User: The target is a bacterial DapH/DapD/GlmU-related protein.

Target sequence: MFETMNHLPSEDGRIVDKGSPIVVEDDVWIGAGAILLPGVRIGRGAIVAAGAVVTKDVPAFARVGGVPATPLN

Starting antibody Fv, numbered sequentially along each chain: VH: EVQLQQSGPELEKPGASVKISCMASGYTSTDVDMNWVKQSNGKSLEWIGNIRPSDDITRYNQKFKDKATLTVDKSSSTAYMQLKSLTSEDSAVYYCARAGDDPGDWYNLEYWGQGTSVTVSS VL: DIVMTQSPATLSVTPGDRVSLSCRASQSNIQYVHWYQQKSHESPRLLIKYNEPTGIPSRFSGSGSGSDFTLSINSVEPEDVGVYYCQNYLGWEATFGSGTKLEIK

Here is the predicted structure of the unmutated complex.
């Protein structure tokens, strides 16, 4: 489980799941209680809504939410 | 500046296989996916799939899942696409393409190879 | 699963014209598109990313959201002849539009 703040501080290599690292780029906002599955990449400026379960890469500047996470309107 | 150099034209018989290469040079990152795109009749563009060089994760357009196989040789900065069981419908120009080196900007195709023409004789 | 439909299929214009090329997605939750230009006998070239209002050259601009996106050329030049494609990348898959051919006449 992955907690969040206004900007996720980058700690390269600190958010690494066994065998499939998770990559979170600059200026990403991740809502409270969001879950990122192994191997996903979250692009620059993306927004992950609270409680989302992210199963696929999130492109830069995209907004996603839900379970599983899908693009928000 | 990234440059993508593809292998030359292929003329093949139905049922054969072909392997196209795409060598990257310049500023390259192992985290930037190499994409492959089919262009039919000089217009129709179809994304075939991509491969992430750092861990060899591949993703395929469902239409091409049983047609194309994507691989990468990281030591030579060369990506490969193999097309099997060729038919006349596979006659097309095939491009490799990738995003720029800006982290997190992975999905706009800034760099393109020159294209590889594949002709399957009838 | 997403279909990107571009209209018109062919657009014939006079140099200096202001023109707009349409790209419509089959889904309404598309947040942006990228635009490519392909001149005869060349590879596609990224023209506008994230449908930003400024392209290179600056006469090109993008706009739109949801399911409707527009590429604008504020003063067409003869070298702009070619085919223009919109492209979406959602999740892990790229989808190209059907293309609009721009020609001078």
């Amino acid at each position: 489980m992955f907690e969040t703040m206004n900007h996720l501080p980058s700690e390269d290599g600190r958010i690494v799941d066994k065998g499939s690292p998770i990559v979170v780029e600059d200026d990403v906002w991740i809502g409270a209680g969001a879950i990122l599955l192994p191997g996903v990449r979250i692009g620059r400026g993306a927004i992950v809504a609270a409680g989302a379960v992210v199963t696929k890469d999130v492109p830069a500047f995209a907004r996603v939410g839900g379970v599983p996470a899908t693009p928000l309107n | 500046e990234v440059q993508l150099q593809q292998s030359g034209p292929e003329l093949e018989k139905p049922g054969a296989s072909v392997k196209i290469s795409c060598m990257a040079s310049g500023y390259t990152s192992t985290d930037v996916d190499m994409n492959w795109v089919k262009q039919s009749n000089g217009k129709s563009l179809e994304w075939i799939g991509n491969i992430r060089p750092s861990d060899d994760i591949t993703r395929y357009n469902q239409k091409f899942k049983d047609k194309a196989t994507l691989t990468v040789d990281k030591s030579s900065s060369t990506a490969y696409m193999q097309l099997k069981s060729l038919t006349s419908e596979d006659s097309a120009v095939y491009y490799c393409a990738r995003a720029g080196d800006d982290p997190g900007d992975w999905y706009n195709l800034e760099y393109w190879g020159q294209g590889t023409s594949v002709t399957v004789s009838s | 699963d997403i279909v990107m439909t571009q209209s018109p299929a062919t657009l014939s214009v006079t140099p200096g014209d202001r023109v707009s090329l349409s790209c419509r997605a089959s889904q309404s939750n598309i947040q942006y598109v990228h635009w490519y230009q392909q001149k005869s006998h060349e590879s596609p070239r990224l023209l506008i990313k994230y449908n930003e209002p400024t392209g290179i050259p600056s006469r090109f601009s993008g706009s739109g959201s949801g399911s409707d996106f527009t590429l604008s050329i504020n003063s067409v030049e003869p070298e702009d002849v070619g085919v223009y494609y919109c492209q979406n990348y959602l999740g892990w898959e790229a989808t190209f539009g059907s293309g609009t051919k721009l020609e001078i006449k």

All structures and binding changes here come from computational prediction, not measurement.

Heavy-chain G104E alters CDR-H3, whose contacts are unknown because the starting antibody has no reliable pose. Going by the prediction, keep, cut or indifferent?

Advisor: Cut; predicted binding worsens. The variant has no reliable pose either, so contacts cannot explain why. The starting design remains the parent sequence.

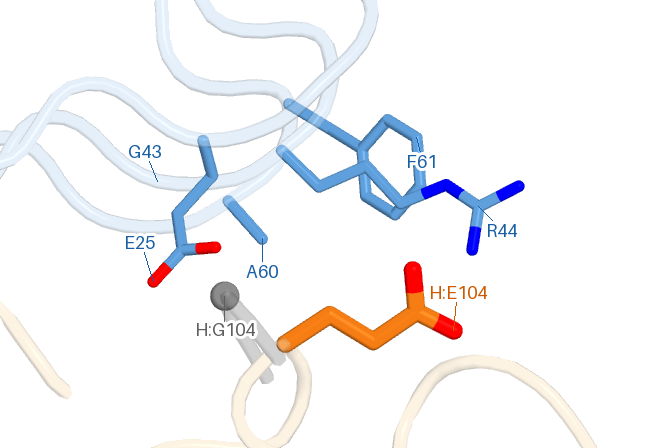
Heavy-chain G104E near target E25, R44 and A60, with the old side chain gray, the new one orange and target residues blue. Each close-up shows one of several predicted models, with close polar atoms joined by dashes; only those that persist from model to model count as bonds in the text.

User: Heavy-chain I57P with light-chain G91L changes CDR-H2 and CDR-L3, again with no known contacts. What's the predicted effect on binding?

Advisor: Positive. Light-chain L91 rests against target K56, while heavy-chain P57 makes no consistent contact. Leucine plausibly supplies nonpolar surface that glycine lacks, though either change could be responsible. Both enter the parent sequence.

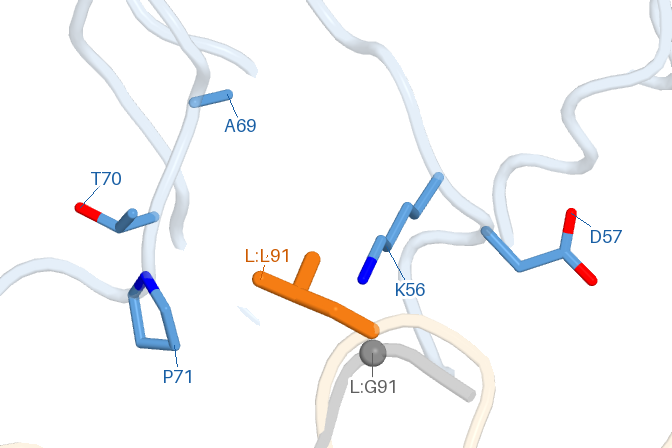
Light-chain G91L near target K56, D57 and T70.

User: In CDR-H2, heavy-chain D55 grazes target R41 and its neighbor D56 has no consistent contact. What consequence does D55S/D56L have for modelled binding?

Advisor: Modelled binding becomes stronger. Heavy-chain S55 makes a backbone hydrogen bond with target S20, and L56 lies against target P21, G39 and R41. That patch probably suits a nonpolar side chain better than a carboxylate. Both changes carry forward.

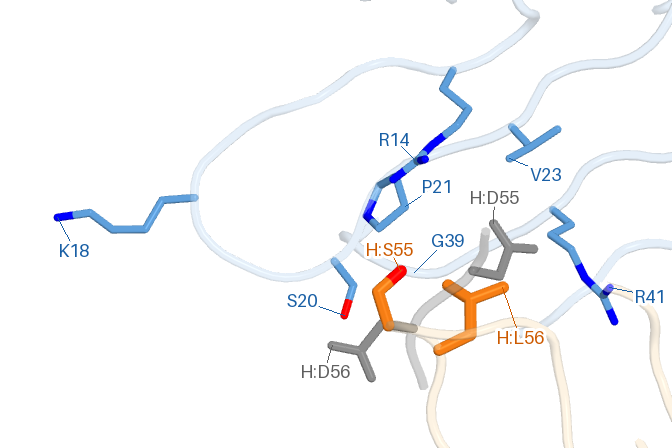
Heavy-chain D55S/D56L near target S20, P21, G39 and R41.

User: Heavy-chain D33, in CDR-H1, forms a salt bridge with target R41, and Y107, in CDR-H3, hydrogen-bonds to target D57. Is D33Q/Y107K predicted to bind more tightly or loosely than the parent sequence?

Advisor: Far more loosely, with no dependable pose. Glutamine lacks the charge for that salt bridge, and lysine may not reproduce tyrosine's geometry. Their costs cannot be separated, and both are dropped.

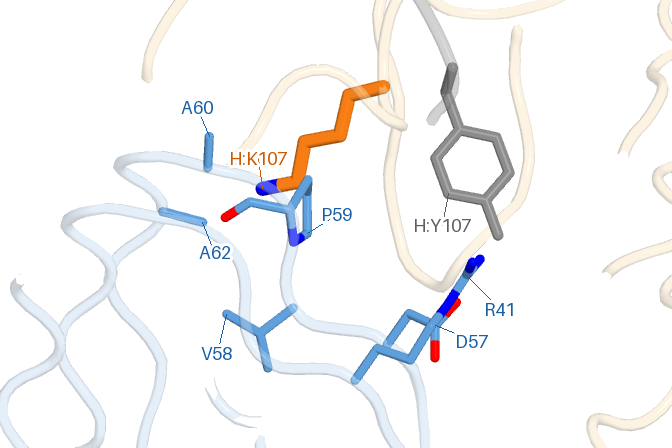
Heavy-chain Y107K, overlaid on the parent's pose, near target R41, D57 and P59.

User: Heavy-chain P103, in CDR-H3, contacts target E25 and R44, pairing backbones with R44. Light-chain Y32, in CDR-L1, meets target F61 and hydrogen-bonds to the target's A60 backbone. With heavy-chain P103G and light-chain Y32F, is the antibody expected to attach better?

Advisor: No, it is expected to attach less well. Heavy-chain G103 only brushes the target, and light-chain F32 keeps the F61 contact without the hydrogen bond. A floppier loop and the missing hydroxyl could each contribute. Neither change stays.

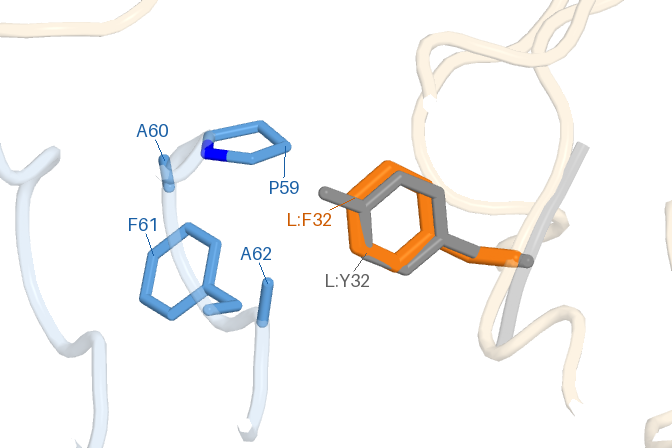
Light-chain Y32F near target A60 and F61.

User: Heavy-chain G104 now pairs backbones with target A60, and light-chain N29, in CDR-L1, hydrogen-bonds to the target's P71 backbone. What's the call on heavy-chain G104K with light-chain N29V?

Advisor: Cut; predicted binding worsens sharply, and the pose becomes uncertain. Valine's side chain cannot hydrogen-bond. Both charges have now fared poorly at heavy-chain 104, hinting that it needs glycine's small size or flexibility, though this pair does not isolate that.

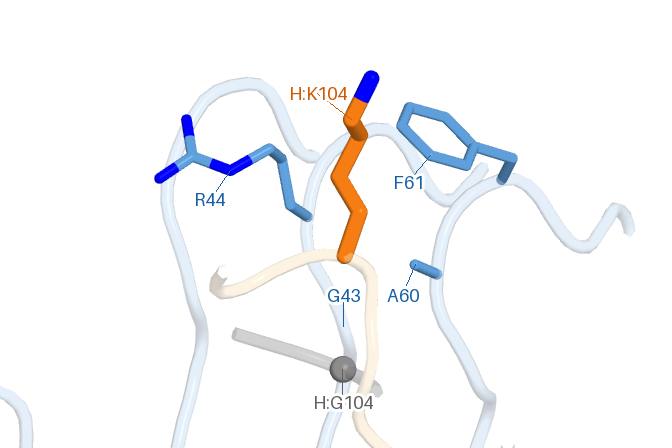
Heavy-chain G104K, overlaid on the parent's pose, near target R44, A60 and F61.

User: Light-chain Y89, in CDR-L3, sits against target P59. What's the computed effect of Y89R?

Advisor: Negative. No trustworthy pose remains. An aromatic ring probably fits against proline better than a flexible, charged arginine does, so tyrosine stays.

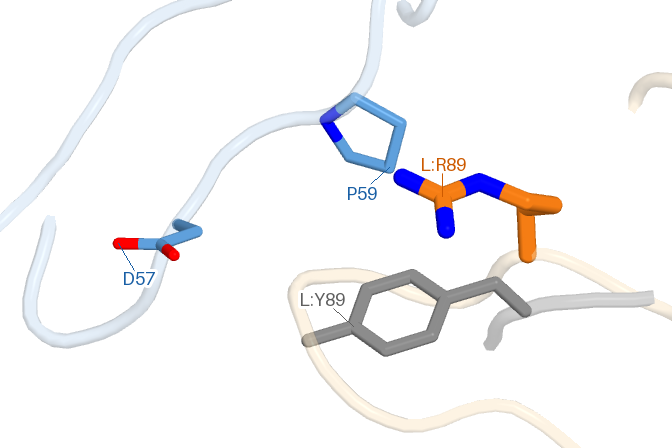
Light-chain Y89R near target D57 and P59.

User: Light-chain Y50, in CDR-L2, covers target A60 and F61. What does Y50L do to predicted binding?

Advisor: Predicted binding becomes weaker, and the antibody has no clear placement. Being nonpolar seems insufficient here, since leucine lacks tyrosine's reach, flat ring and hydroxyl. The parent sequence stands.

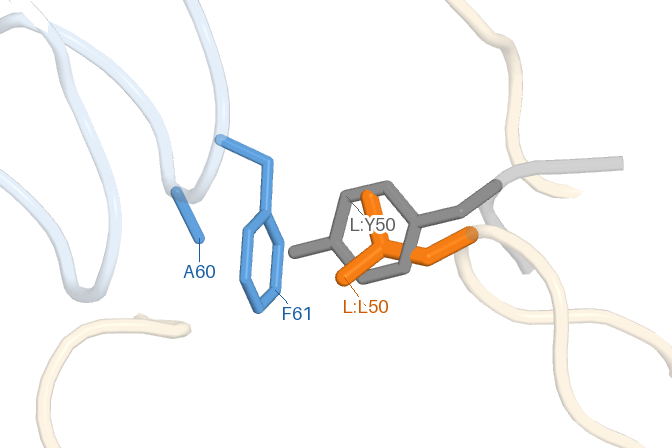
Light-chain Y50L near target A60 and F61.

User: Light-chain Q31, in CDR-L1, leans on target R63 and hydrogen-bonds to the backbones of target R63 and L72. Is Q31I a tighter or looser binder in the model?

Advisor: Looser in the model. Isoleucine touches target F61 instead, which apparently cannot repay the lost hydrogen bonds. Exposed backbone suits glutamine's amide, so it is retained.

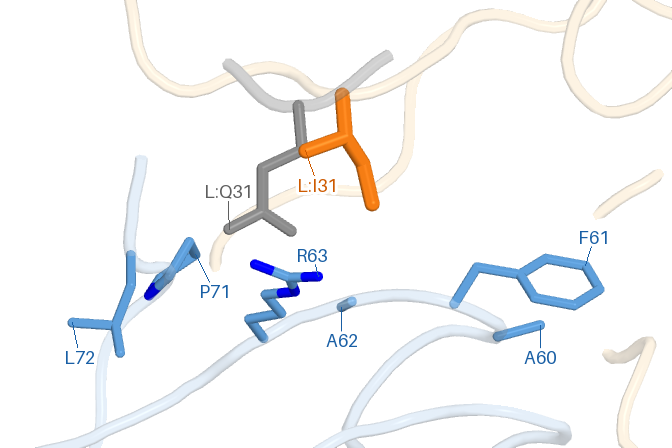
Light-chain Q31I near target F61, R63 and L72.

User: In CDR-H3, heavy-chain W106 spans target R41, I42, G43 and D57, while P103 meets target E25 and R44. Is P103E/W106E predicted to attach better?

Advisor: No, far less well, and the predicted pose is unreliable. The pair removes a broad aromatic surface and a rigid proline, and may bring negative charge near target E25 and D57. Any of these could matter, and both changes are discarded.

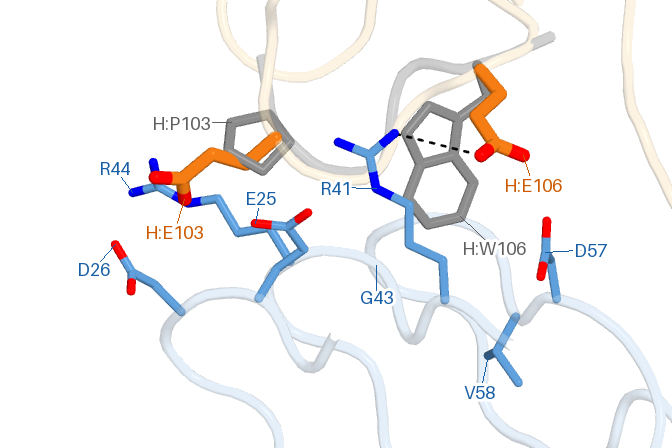
Heavy-chain P103E/W106E near target E25, R41, R44 and D57.

User: In CDR-H2, heavy-chain R52 forms a salt bridge with target D57 and hydrogen-bonds to the target's G39 backbone, but lies near the similarly charged target R41. Heavy-chain P53 has no consistent contact. Keep or cut R52W/P53D?

Advisor: Cut; computed binding worsens greatly, leaving no convincing pose. Tryptophan may be too bulky here, or losing proline may reshape the loop. The pair cannot show whether the arginine itself is needed.

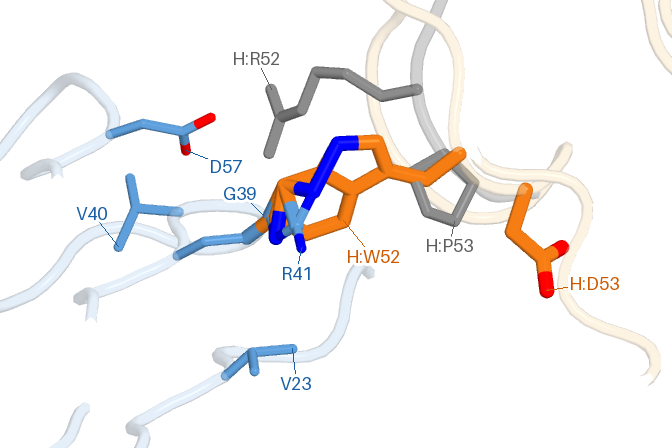
Heavy-chain R52W/P53D near target G39, R41 and D57.

User: Light-chain S28, in CDR-L1, skims target N73, while Y50 covers target A60 and F61. What's the predicted effect of S28T/Y50F?

Advisor: Negative. Light-chain T28 still skims N73, but F50 only brushes A60, and Q31 no longer leans on target R63. Together with Y50L, this suggests tyrosine's hydroxyl helps seat the ring, although S28T may share the cost. Neither is kept.

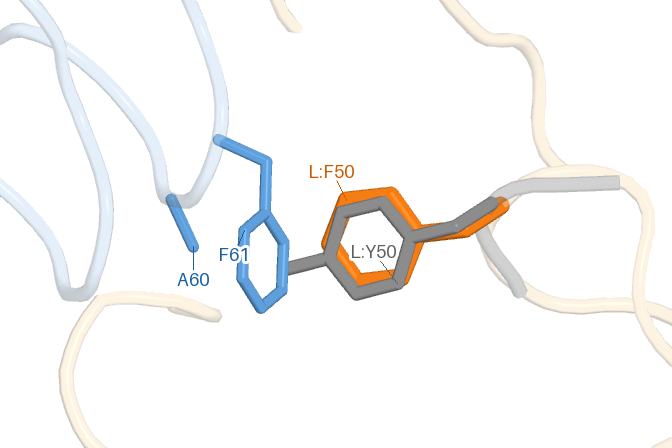
Light-chain Y50F near target A60 and F61.

User: Heavy-chain R59, in CDR-H2, lightly touches target T55 and K56, and light-chain Y32 engages target A60 and F61. What consequence do heavy-chain R59E and light-chain Y32E have?

Advisor: Predicted binding becomes much weaker, with no settled pose. Glutamate is probably a poor partner for the ring of target F61, and the heavy-chain charge reversal may also hurt. The parent sequence is unchanged.

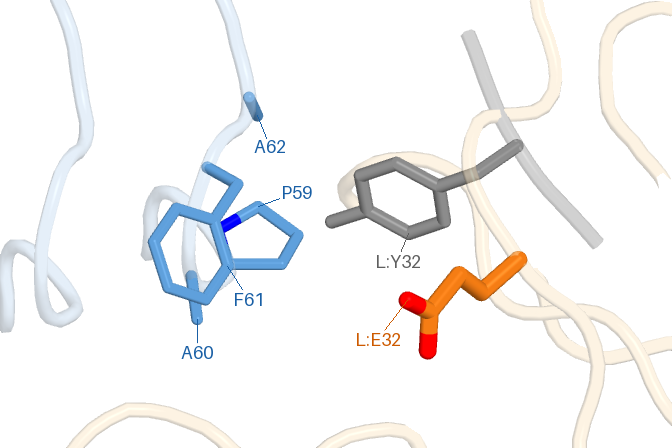
Light-chain Y32E near target P59, A60 and F61.

User: Heavy-chain L56 lies against target P21, G39 and R41. Is L56A expected to bind more tightly or loosely?

Advisor: More loosely, by the prediction. Alanine makes no lasting contact, probably because it is too short. This single change supports a real contribution from leucine, which stays.

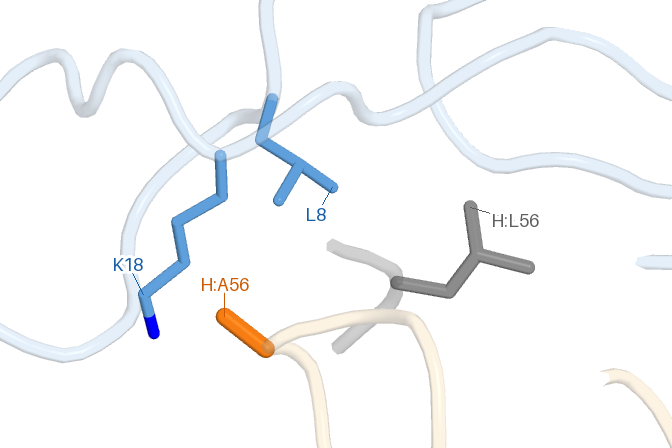
Heavy-chain L56A near target L8 and K18, with the parent overlaid on the variant's pose.

User: Heavy-chain P103 meets target E25 and R44, and light-chain L90, in CDR-L3, touches target P71. With heavy-chain P103S and light-chain L90Y, does the modelled antibody attach better?

Advisor: No, it is modelled to attach less well. Heavy-chain S103 hydrogen-bonds to target E25 but gives up proline's packing and the backbone bond to target R44. Light-chain Y90 still touches P71. Losing proline is the likelier cost, though unproven, and the pair is dropped.

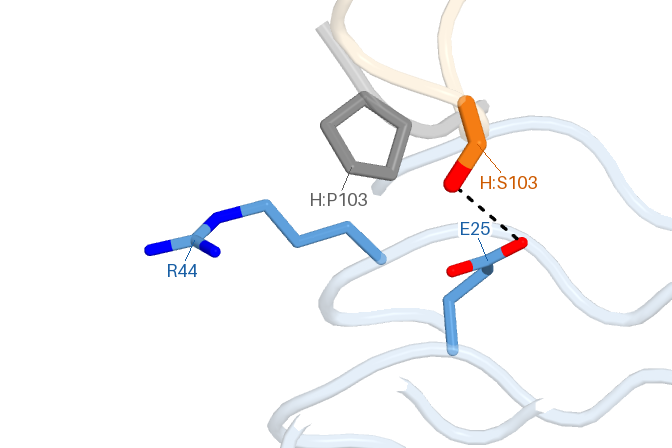
Heavy-chain P103S near target E25 and R44.

User: Heavy-chain R52 bonds to target G39 and D57, close to target R41. Light-chain W92, in CDR-L3, contacts target K56 and D57 and hydrogen-bonds to the D57 backbone. What's the call on heavy-chain R52P with light-chain W92N?

Advisor: Keep; predicted binding improves. Heavy-chain P52 merely grazes R41. Light-chain N92 preserves tryptophan's contacts, and Y89 gains contact with D57. Less repulsion from R41 or less crowding near D57 may outweigh the lost salt bridge. Both changes join the parent sequence, with credit unresolved.

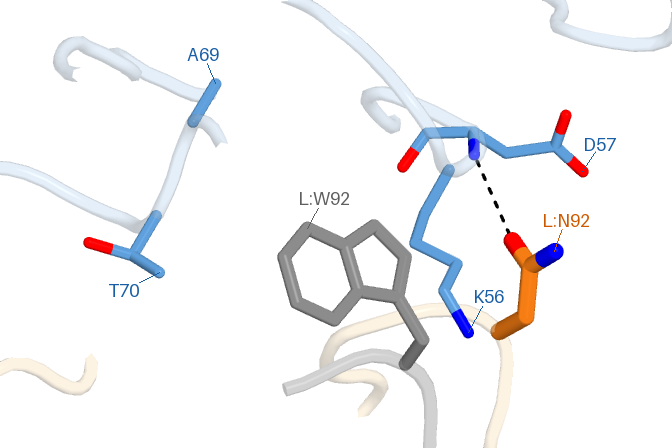
Light-chain W92N near target K56 and D57.

User: Light-chain L90 touches target P71. What's the predicted effect of L90Y alone?

Advisor: Positive. Tyrosine keeps the P71 contact, light-chain Y89 gains a hydrogen bond to the target's D57 backbone, and light-chain L91 reaches target T70. Heavy-chain D102 now rests against target R44, while light-chain N92 stops packing against D57. The ring may reseat CDR-L3 favorably. This also points to heavy-chain P103S as the earlier problem, although the parent sequence differed. The change is kept.

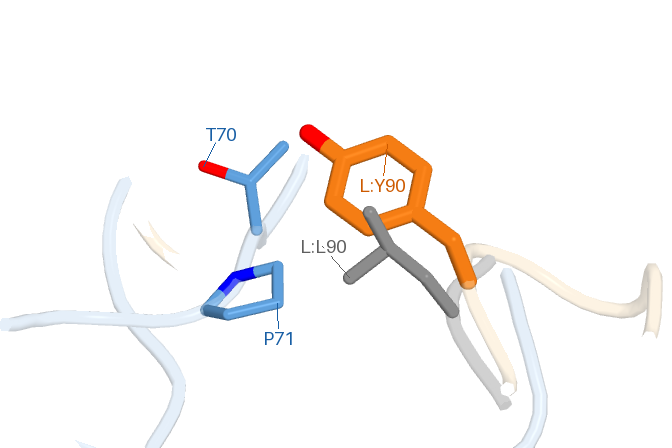
Light-chain L90Y near target T70 and P71.

User: Which design is best overall?

Advisor: This last variant, which has a confident modelled interface and far better predicted binding than the start. It carries heavy-chain R52P/D55S/D56L/I57P and light-chain L90Y/G91L/W92N.

Its sequence is: VH: EVQLQQSGPELEKPGASVKISCMASGYTSTDVDMNWVKQSNGKSLEWIGNIPPSSLPTRYNQKFKDKATLTVDKSSSTAYMQLKSLTSEDSAVYYCARAGDDPGDWYNLEYWGQGTSVTVSS VL: DIVMTQSPATLSVTPGDRVSLSCRASQSNIQYVHWYQQKSHESPRLLIKYNEPTGIPSRFSGSGSGSDFTLSINSVEPEDVGVYYCQNYYLNEATFGSGTKLEIK

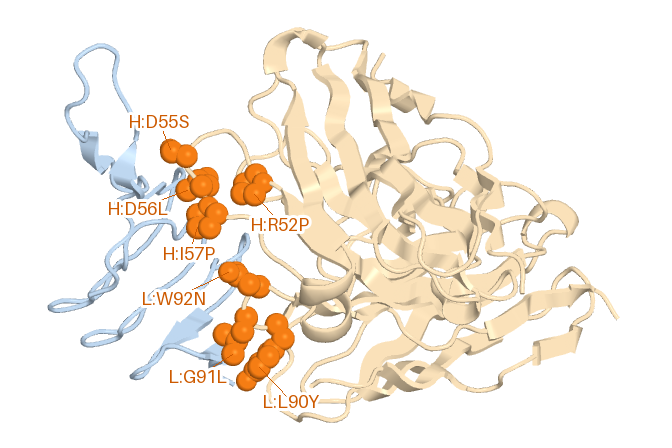
The final complex, with the target pale blue, the antibody pale orange and changed side chains as orange spheres.

User: What does this target want from a binder?

Advisor: The predictions favor acids facing its arginines: heavy-chain D33 at target R41, and D102 and D105 at target R44. Target D57 takes a hydrogen bond from heavy-chain Y107 and a salt bridge from R59, which in the final design makes the bonds R52 once made.

They favor substantial nonpolar or aromatic side chains for packing. Heavy-chain L56 covers target P21, and W106 spans target R41 to G43, D57 and P59. Light-chain Y89 meets target P59, Y32 and Y50 meet target A60 and F61, Y90 meets target P71, and L91 meets target K56 and T70.

Exposed target backbone suits the amides of light-chain N29, Q31 and N92, while CDR-H3 appears to prefer proline at 103 and glycine at 104.

The predictions argue against replacing contacting aromatics with charged residues, shortening heavy-chain L56, or removing the polar groups of light-chain Q31, Y32 and Y50. Lessons drawn from paired changes are the least certain.